Researcher: Which surface of the target does the binder cover?

Modeller: The target is an SMI1/KNR4 family protein from Acinetobacter. The covered surface takes in its N-terminus, a helical stretch, and neighbouring strands and loops that bear aromatic side chains. All structures and outcomes here are computed, with each change judged from a predicted interface and nothing measured.

Researcher: The target sequence is: MPFPLDEKFITAAEQQLGFTFPKKYKAKMQIENGGEFGISFSDEYEDGDDIEPWWLFSFQDTSDVKRTKRTMNHLIAENKTIREIEGFPENSIAIAYNHTGDYLLMRAEESLQLSEEIYLRRHEYSDFISLAANSIEDFLAQ

The starting design, a 76-residue minibinder, is: MTFEELVKVAEKHGYVTEADEPTEIILKYSEDPNYESYLIVLHEKYVRLPYSEGSFKFYTLEKLDEILQDLKEENQ

Backbone model:
Amino acid sequence: MPFPLDEKFITAAEQQLGFTFPKKYKAKMQIENGGEFGISFSDEYEDGDDIEPWWLFSFQDTSDVKRTKRTMNHLIAENKTIREIEGFPENSIAIAYNHTGDYLLMRAEESLQLSEEIYLRRHEYSDFISLAANSIEDFLAQ
Amino acid sequence: MTFEELVKVAEKHGYVTEADEPTEIILKYSEDPNYESYLIVLHEKYVRLPYSEGSFKFYTLEKLDEILQDLKEENQ
């Protein structure tokens, strides 16, 4: 279960990235810095209870040794390599991954403010970005 | 790093490995069935161990050894 997060660590990440995160996402991350979330697939197929897990990247939290260790591979570190992927959309930050290398993104269009909408980038279709949810709250409720 | 090398490190820490695919390894602790199982995902240039605060991402067997030791201590 992820730890609660002091807002100062989100502010530090915003300063490092040059983007501002949306309000609902910051509120969620302050309650739980990360998390594993599943999407249940239709039971019309093989198992009927297939779940595709997604993991949220955490923000770096250096408040103690345990949190430091658990957040070493934080959102900033991940985005340094992810955003170098050929064709990765500009002005976008990856916030979650799955086991096949797909990412969930937040995007900014004409400002440095990332929008509440959550987009899916599939590793198979680097040019195709689709709306996954209208907010992190809506994504997590699925 | 290789599948076999990862398995050897995991076995050193008391895990049994299960893999249906060459890129995904499930670690189950052989001595305590209530101990948390872990997933390891092999990528071309790095290895990832997902968990609640995102993942450990590592490039060396020495780092995996440290991670598994830390996880064992958290479960005690």

What does the replacement E74Q do?

Modeller: Glu74, in the binder's second helix, rests against target Lys66. Changing it is expected to hurt. Gln74 lies against target Arg70 instead and hydrogen-bonds to it, which may not repay the loss of a negative charge near lysine and arginine.

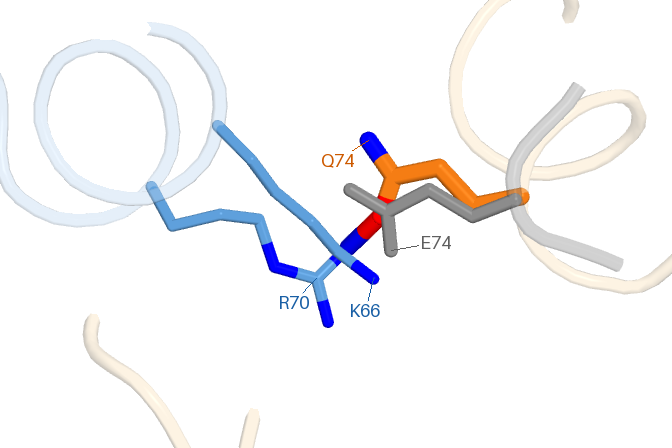
E74Q beside target Lys66 and Arg70, with the old side chain gray, the new one orange and target residues blue. Dashes in these pictures mark polar contacts in a single prediction; some don't hold up in repeat predictions, and the text doesn't count them.

Researcher: What about E24L, K57R and E74Q together?

Modeller: Besides Glu74, this changes Glu24 in the binder's second strand, which grazes target His99, and Lys57 in its fifth, which touches target Asn73 and forms a salt bridge with Glu78. The variant is expected to be a weaker binder. It has no reliably predicted placement, so contacts cannot explain why. The starting design remains the current lead.

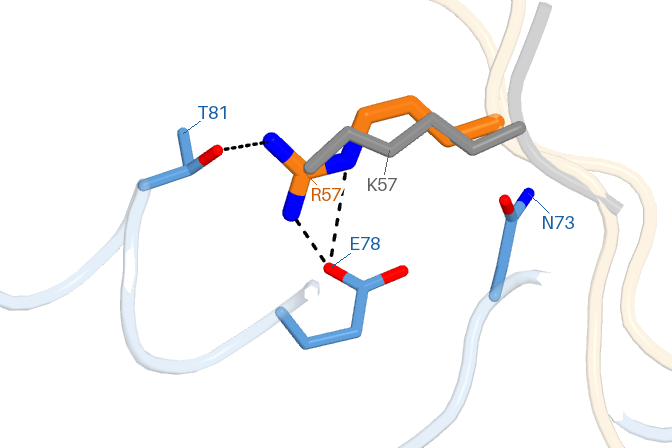
K57R with target Asn73, Glu78 and Thr81.

Researcher: And P50I with K57R and E74Q?

Modeller: Pro50, in the binder's fourth strand, sits against target Trp55 and Tyr97, while Lys57 and Glu74 start as before. This combination is expected to help, and all three replacements enter the current lead. Ile50 keeps the aromatic contacts, Arg57 keeps the salt bridge and hydrogen-bonds to target Tyr103, and Gln74 bonds to target Arg70. Binder Glu36 also pairs with that arginine and binder His43 meets target Thr100, though binder Ser52 and Gly54 lose backbone hydrogen bonds. Isoleucine suits a strand better than proline, but no single replacement can take the credit.

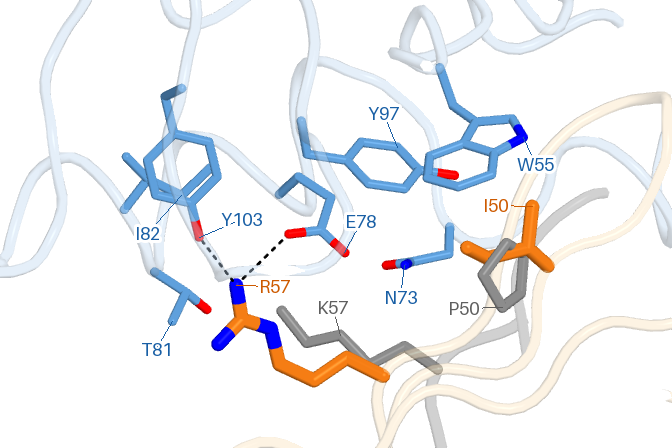
P50I and K57R among target Trp55, Glu78, Tyr97 and Tyr103.

Researcher: How does Y51F fare?

Modeller: Tyr51, also in the fourth strand, lies against target Arg70 and hydrogen-bonds to its backbone. The predictions point to a stronger binder, so Phe51 is carried forward. The ring stays against the arginine, and binder Arg57 now reaches target Thr81. The ring seems to be what matters, and the hydroxyl's bond may not have covered the cost of shedding water.

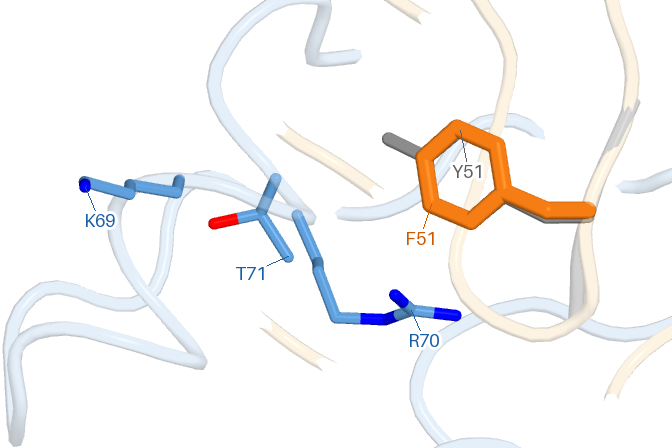
Y51F near target Lys69, Arg70 and Thr71.

Researcher: What happens with R48G?

Modeller: Arg48, on the same binder strand, forms a salt bridge with target Glu78 and leans on Tyr97. This replacement is expected to hurt badly. Glycine makes no lasting contact and the binder shifts. Despite new contacts with target His99 and Arg70, binder Leu39 leaves target Trp55, Ile50 leaves target Tyr97, and Glu36 loses its salt bridge. Arg48 probably holds the whole sheet in position.

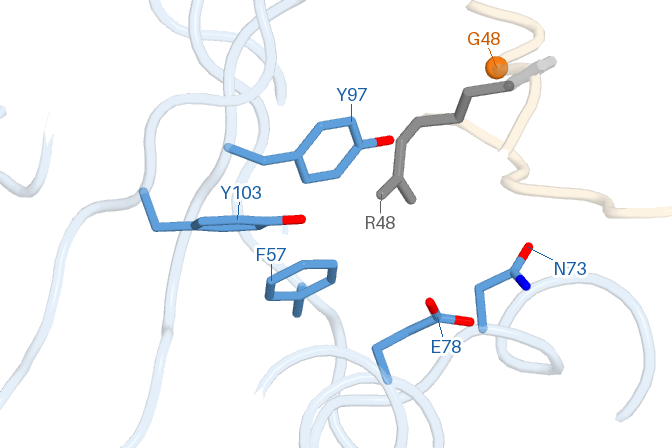
R48G with target Glu78, Tyr97 and Tyr103.

Researcher: And G54K?

Modeller: Gly54, in the binder's fifth strand, only brushes target Ser58, Arg70 and Tyr97. With lysine there, the design is expected to be a much weaker binder, and the prediction finds no dependable way to dock it. A long, positive side chain plausibly lacks room and is repelled by the nearby arginine.

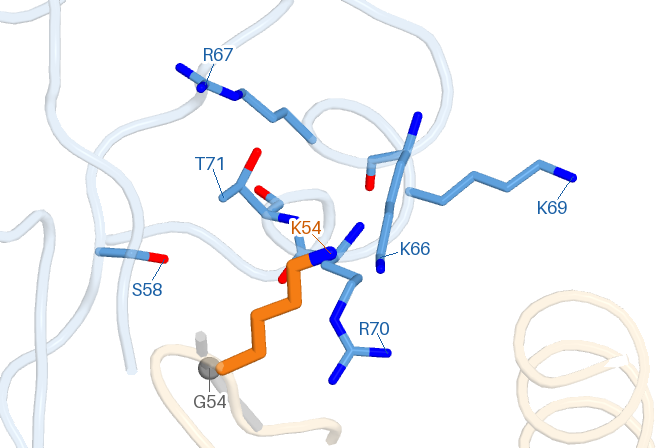
G54K, overlaid on the earlier design's pose, near target Ser58, Lys66 and Arg70.

Researcher: What does E53D do?

Modeller: Glu53, in the binder loop between those two strands, touches target Phe3, forms a salt bridge with Arg70, and bonds through its own backbone to Ser58. Little change is expected, and the current lead keeps Glu53. Aspartate preserves both polar links while touching target Pro2 in place of Phe3, so the shorter reach appears sufficient.

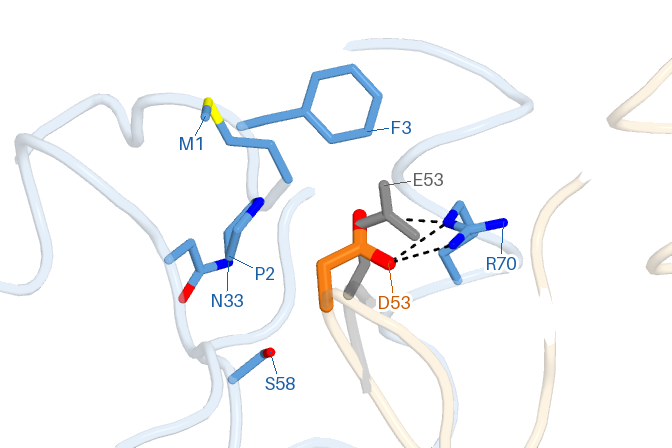
E53D with target Pro2, Phe3, Ser58 and Arg70.

Researcher: What about R48H?

Modeller: This again replaces the binder arginine that contacts target Glu78 and Tyr97. A far weaker binder is expected. His48 lies against target Trp55, Tyr97 and His99, but the salt bridge is gone and the binder moves, pulling its Leu39, Val41 and Glu36 off their partners. As with glycine, the likely problem is the lack of a long, positive side chain to reach the glutamate.

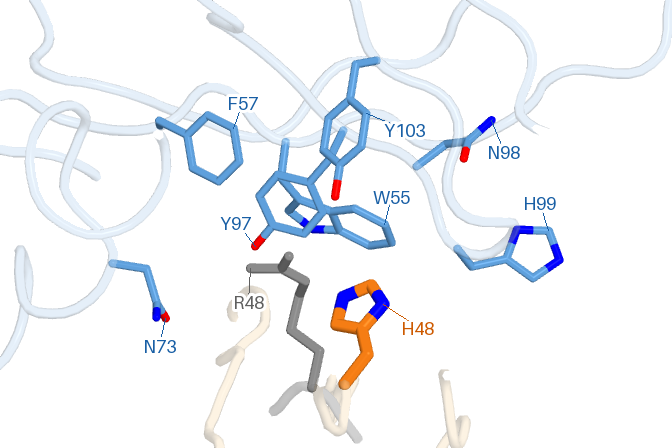
R48H among target Trp55, Tyr97 and His99.

Researcher: And E24L by itself?

Modeller: Binder Glu24 has only marginal contact with target His99. The replacement is expected to help and joins the current lead. Leu24 settles against that histidine, as does binder His43, while binder Asn75 gains a hydrogen bond to target Arg70. A nonpolar side chain probably covers the ring better. E24L was also in the earlier unfavourable combination, which lacked Ile50 and Phe51, so context seems to matter.

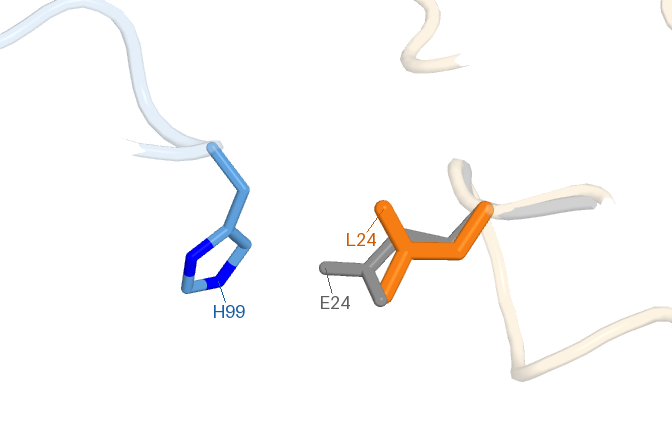
E24L beside target His99.

Researcher: How do V41S, H43Y and Y46F fare together?

Modeller: Val41, in the binder's third strand, touches target His99. In the following loop, His43 contacts target His99 and Thr100, and Tyr46 skims target Tyr103. The set is expected to hurt severely. No trustworthy complex emerges, and this variant alone cannot show which replacement is responsible.

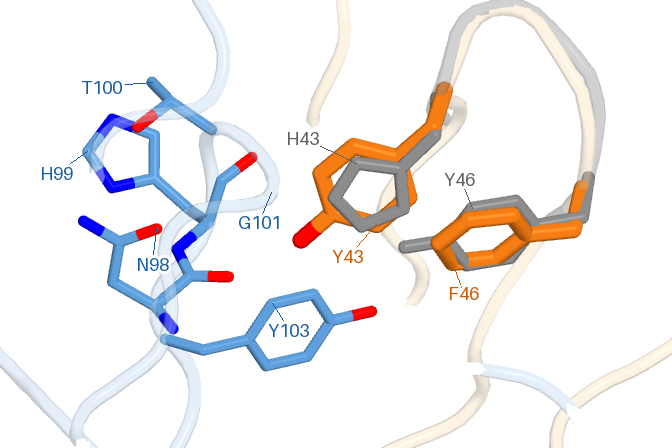
H43Y and Y46F, overlaid on the earlier design's pose, near target His99, Thr100 and Tyr103.

Researcher: What about E21S?

Modeller: Glu21 sits in a binder loop without any consistent target contact. No real difference is expected, and Glu21 stays. Serine makes no lasting contact either, which fits a position outside the interface.

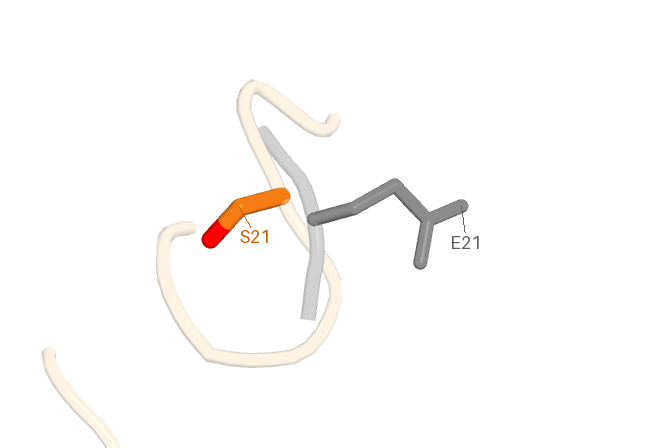
E21S, with no target residue close enough to draw.

Researcher: And H43Y alone?

Modeller: Binder His43 nestles against target His99 and Thr100. Tyrosine is expected to make a much weaker binder, again without a reliable placement. Its larger ring may not fit against this target loop. This replacement could by itself account for the result with V41S and Y46F.

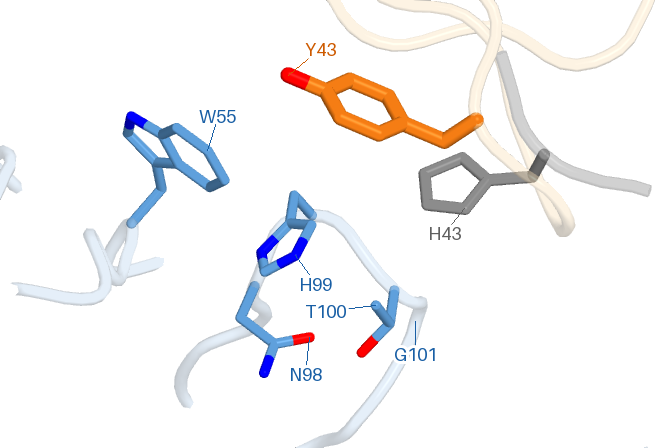
H43Y with target Asn98, His99, Thr100 and Gly101.

Researcher: What happens with Y46R, R48V and S52P?

Modeller: Binder Tyr46 lightly touches target Tyr103, and Arg48 holds target Glu78 and Tyr97. Ser52, in a binder loop, lies against target Met1 and hydrogen-bonds to its backbone. Together the replacements are expected to hurt greatly, and the binder's position becomes uncertain. Losing Arg48 is a plausible cause given the other variants there, but the effects are not separated.

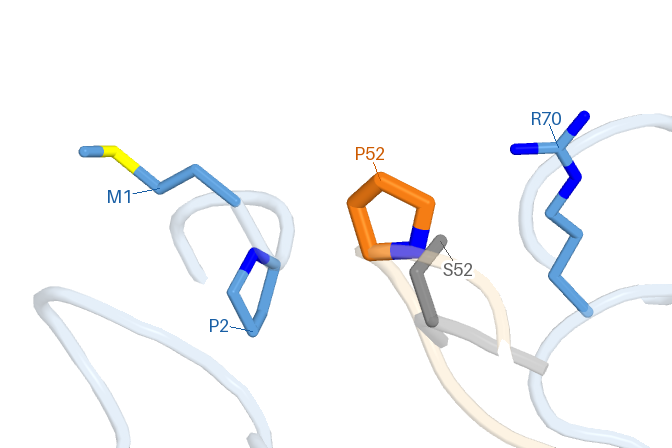
S52P near target Met1, Pro2 and Arg70.

Researcher: And V41S alone?

Modeller: Binder Val41 rests on target His99. Predicted binding is about the same, so the current lead retains valine. Serine still touches the histidine, suggesting that either small side chain will serve.

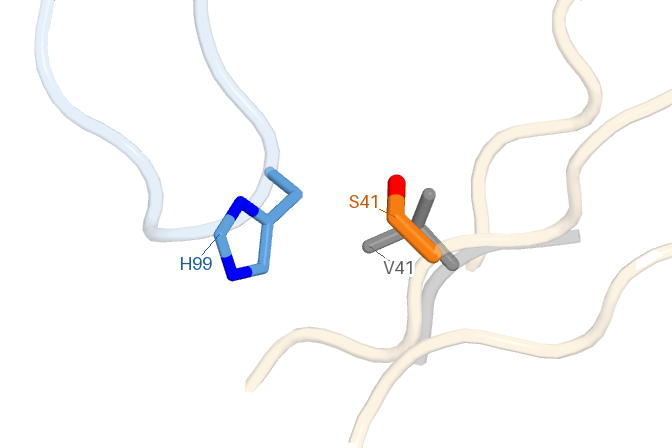
V41S beside target His99.

Researcher: What does R57F do?

Modeller: Binder Arg57 pairs with target Glu78 and lies against Thr81. Expect a far weaker binder, for which no convincing placement is predicted. Lysine and arginine both form the salt bridge, whereas phenylalanine cannot and would probably crowd the glutamate with a nonpolar ring.

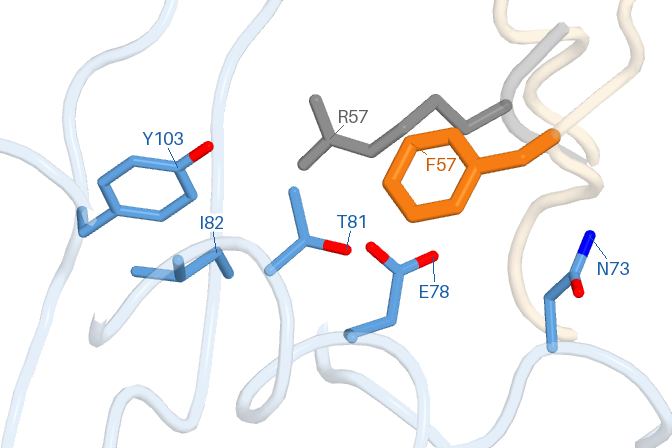
R57F with target Glu78, Thr81 and Ile82.

Researcher: How about E53Q?

Modeller: Binder Glu53 has its salt bridge to target Arg70, its contact with Phe3 and its backbone bond to Ser58. The replacement is expected to be roughly neutral and is not kept. Glutamine trades the salt bridge for a hydrogen bond, retains the other contacts and bonds to the backbone of target Met1. Considering aspartate too, a polar partner for the arginine seems enough, charged or not.

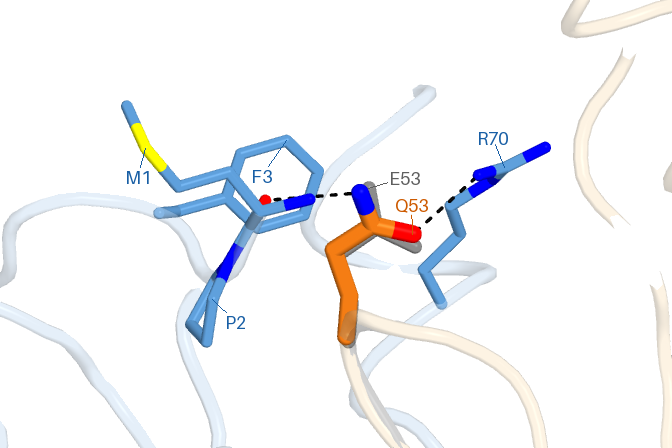
E53Q with target Met1, Phe3 and Arg70.

Researcher: And S55T?

Modeller: Ser55, in the binder's fifth strand, hydrogen-bonds to target Tyr97 and, through its backbone, to target Asn73. Threonine is expected to hurt. It keeps the backbone bond and presses against target Phe57 and Tyr97, but loses the hydrogen bond to the tyrosine. Binder His43 and Ser52 also lose some contact. The added methyl may turn the hydroxyl away in a tight space.

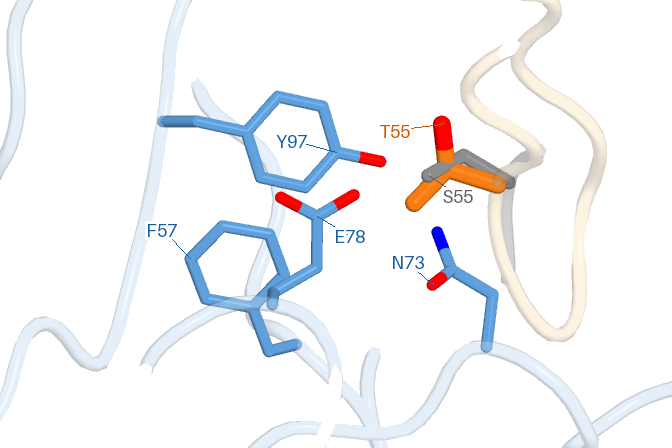
S55T among target Phe57, Asn73 and Tyr97.

Researcher: Which design comes out best overall?

Modeller: The one carrying E24L, P50I, Y51F, K57R and E74Q. It is expected to be a much stronger binder than the start, and its interface is confidently predicted.

Its sequence is: MTFEELVKVAEKHGYVTEADEPTLIILKYSEDPNYESYLIVLHEKYVRLIFSEGSFRFYTLEKLDEILQDLKEQNQ

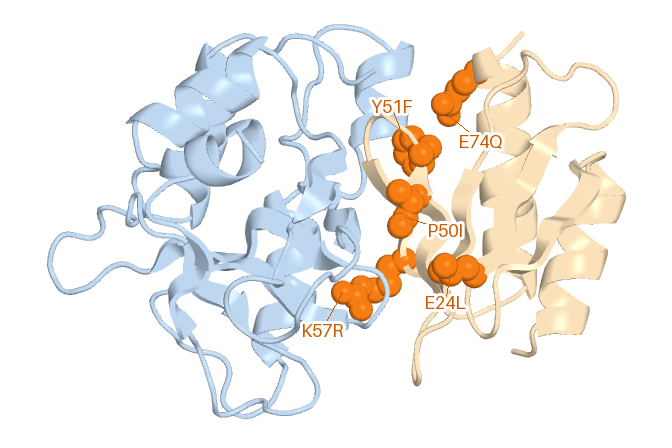
The final complex, with the target pale blue, the binder pale orange and the changed side chains as orange spheres.

Researcher: So what does this target want from a binder?

Modeller: The predictions favor long, positive side chains at binder positions 48 and 57, both paired with target Glu78. Target Trp55 and Tyr97 take nonpolar cover from binder Leu39 and Ile50, and target His99 suits binder Leu24, His43 and a small residue at 41. Target Arg70 is well served by binder Phe51 alongside polar partners at 36, 53, 74 and 75, although Gln74 was unfavourable alone and entered only in combination.

The predictions also favor keeping binder Gly54 and Ser55, where space appears tight. They argue against lysine at 54, threonine at 55, tyrosine at 43, and any replacement that gives up a salt bridge to target Glu78.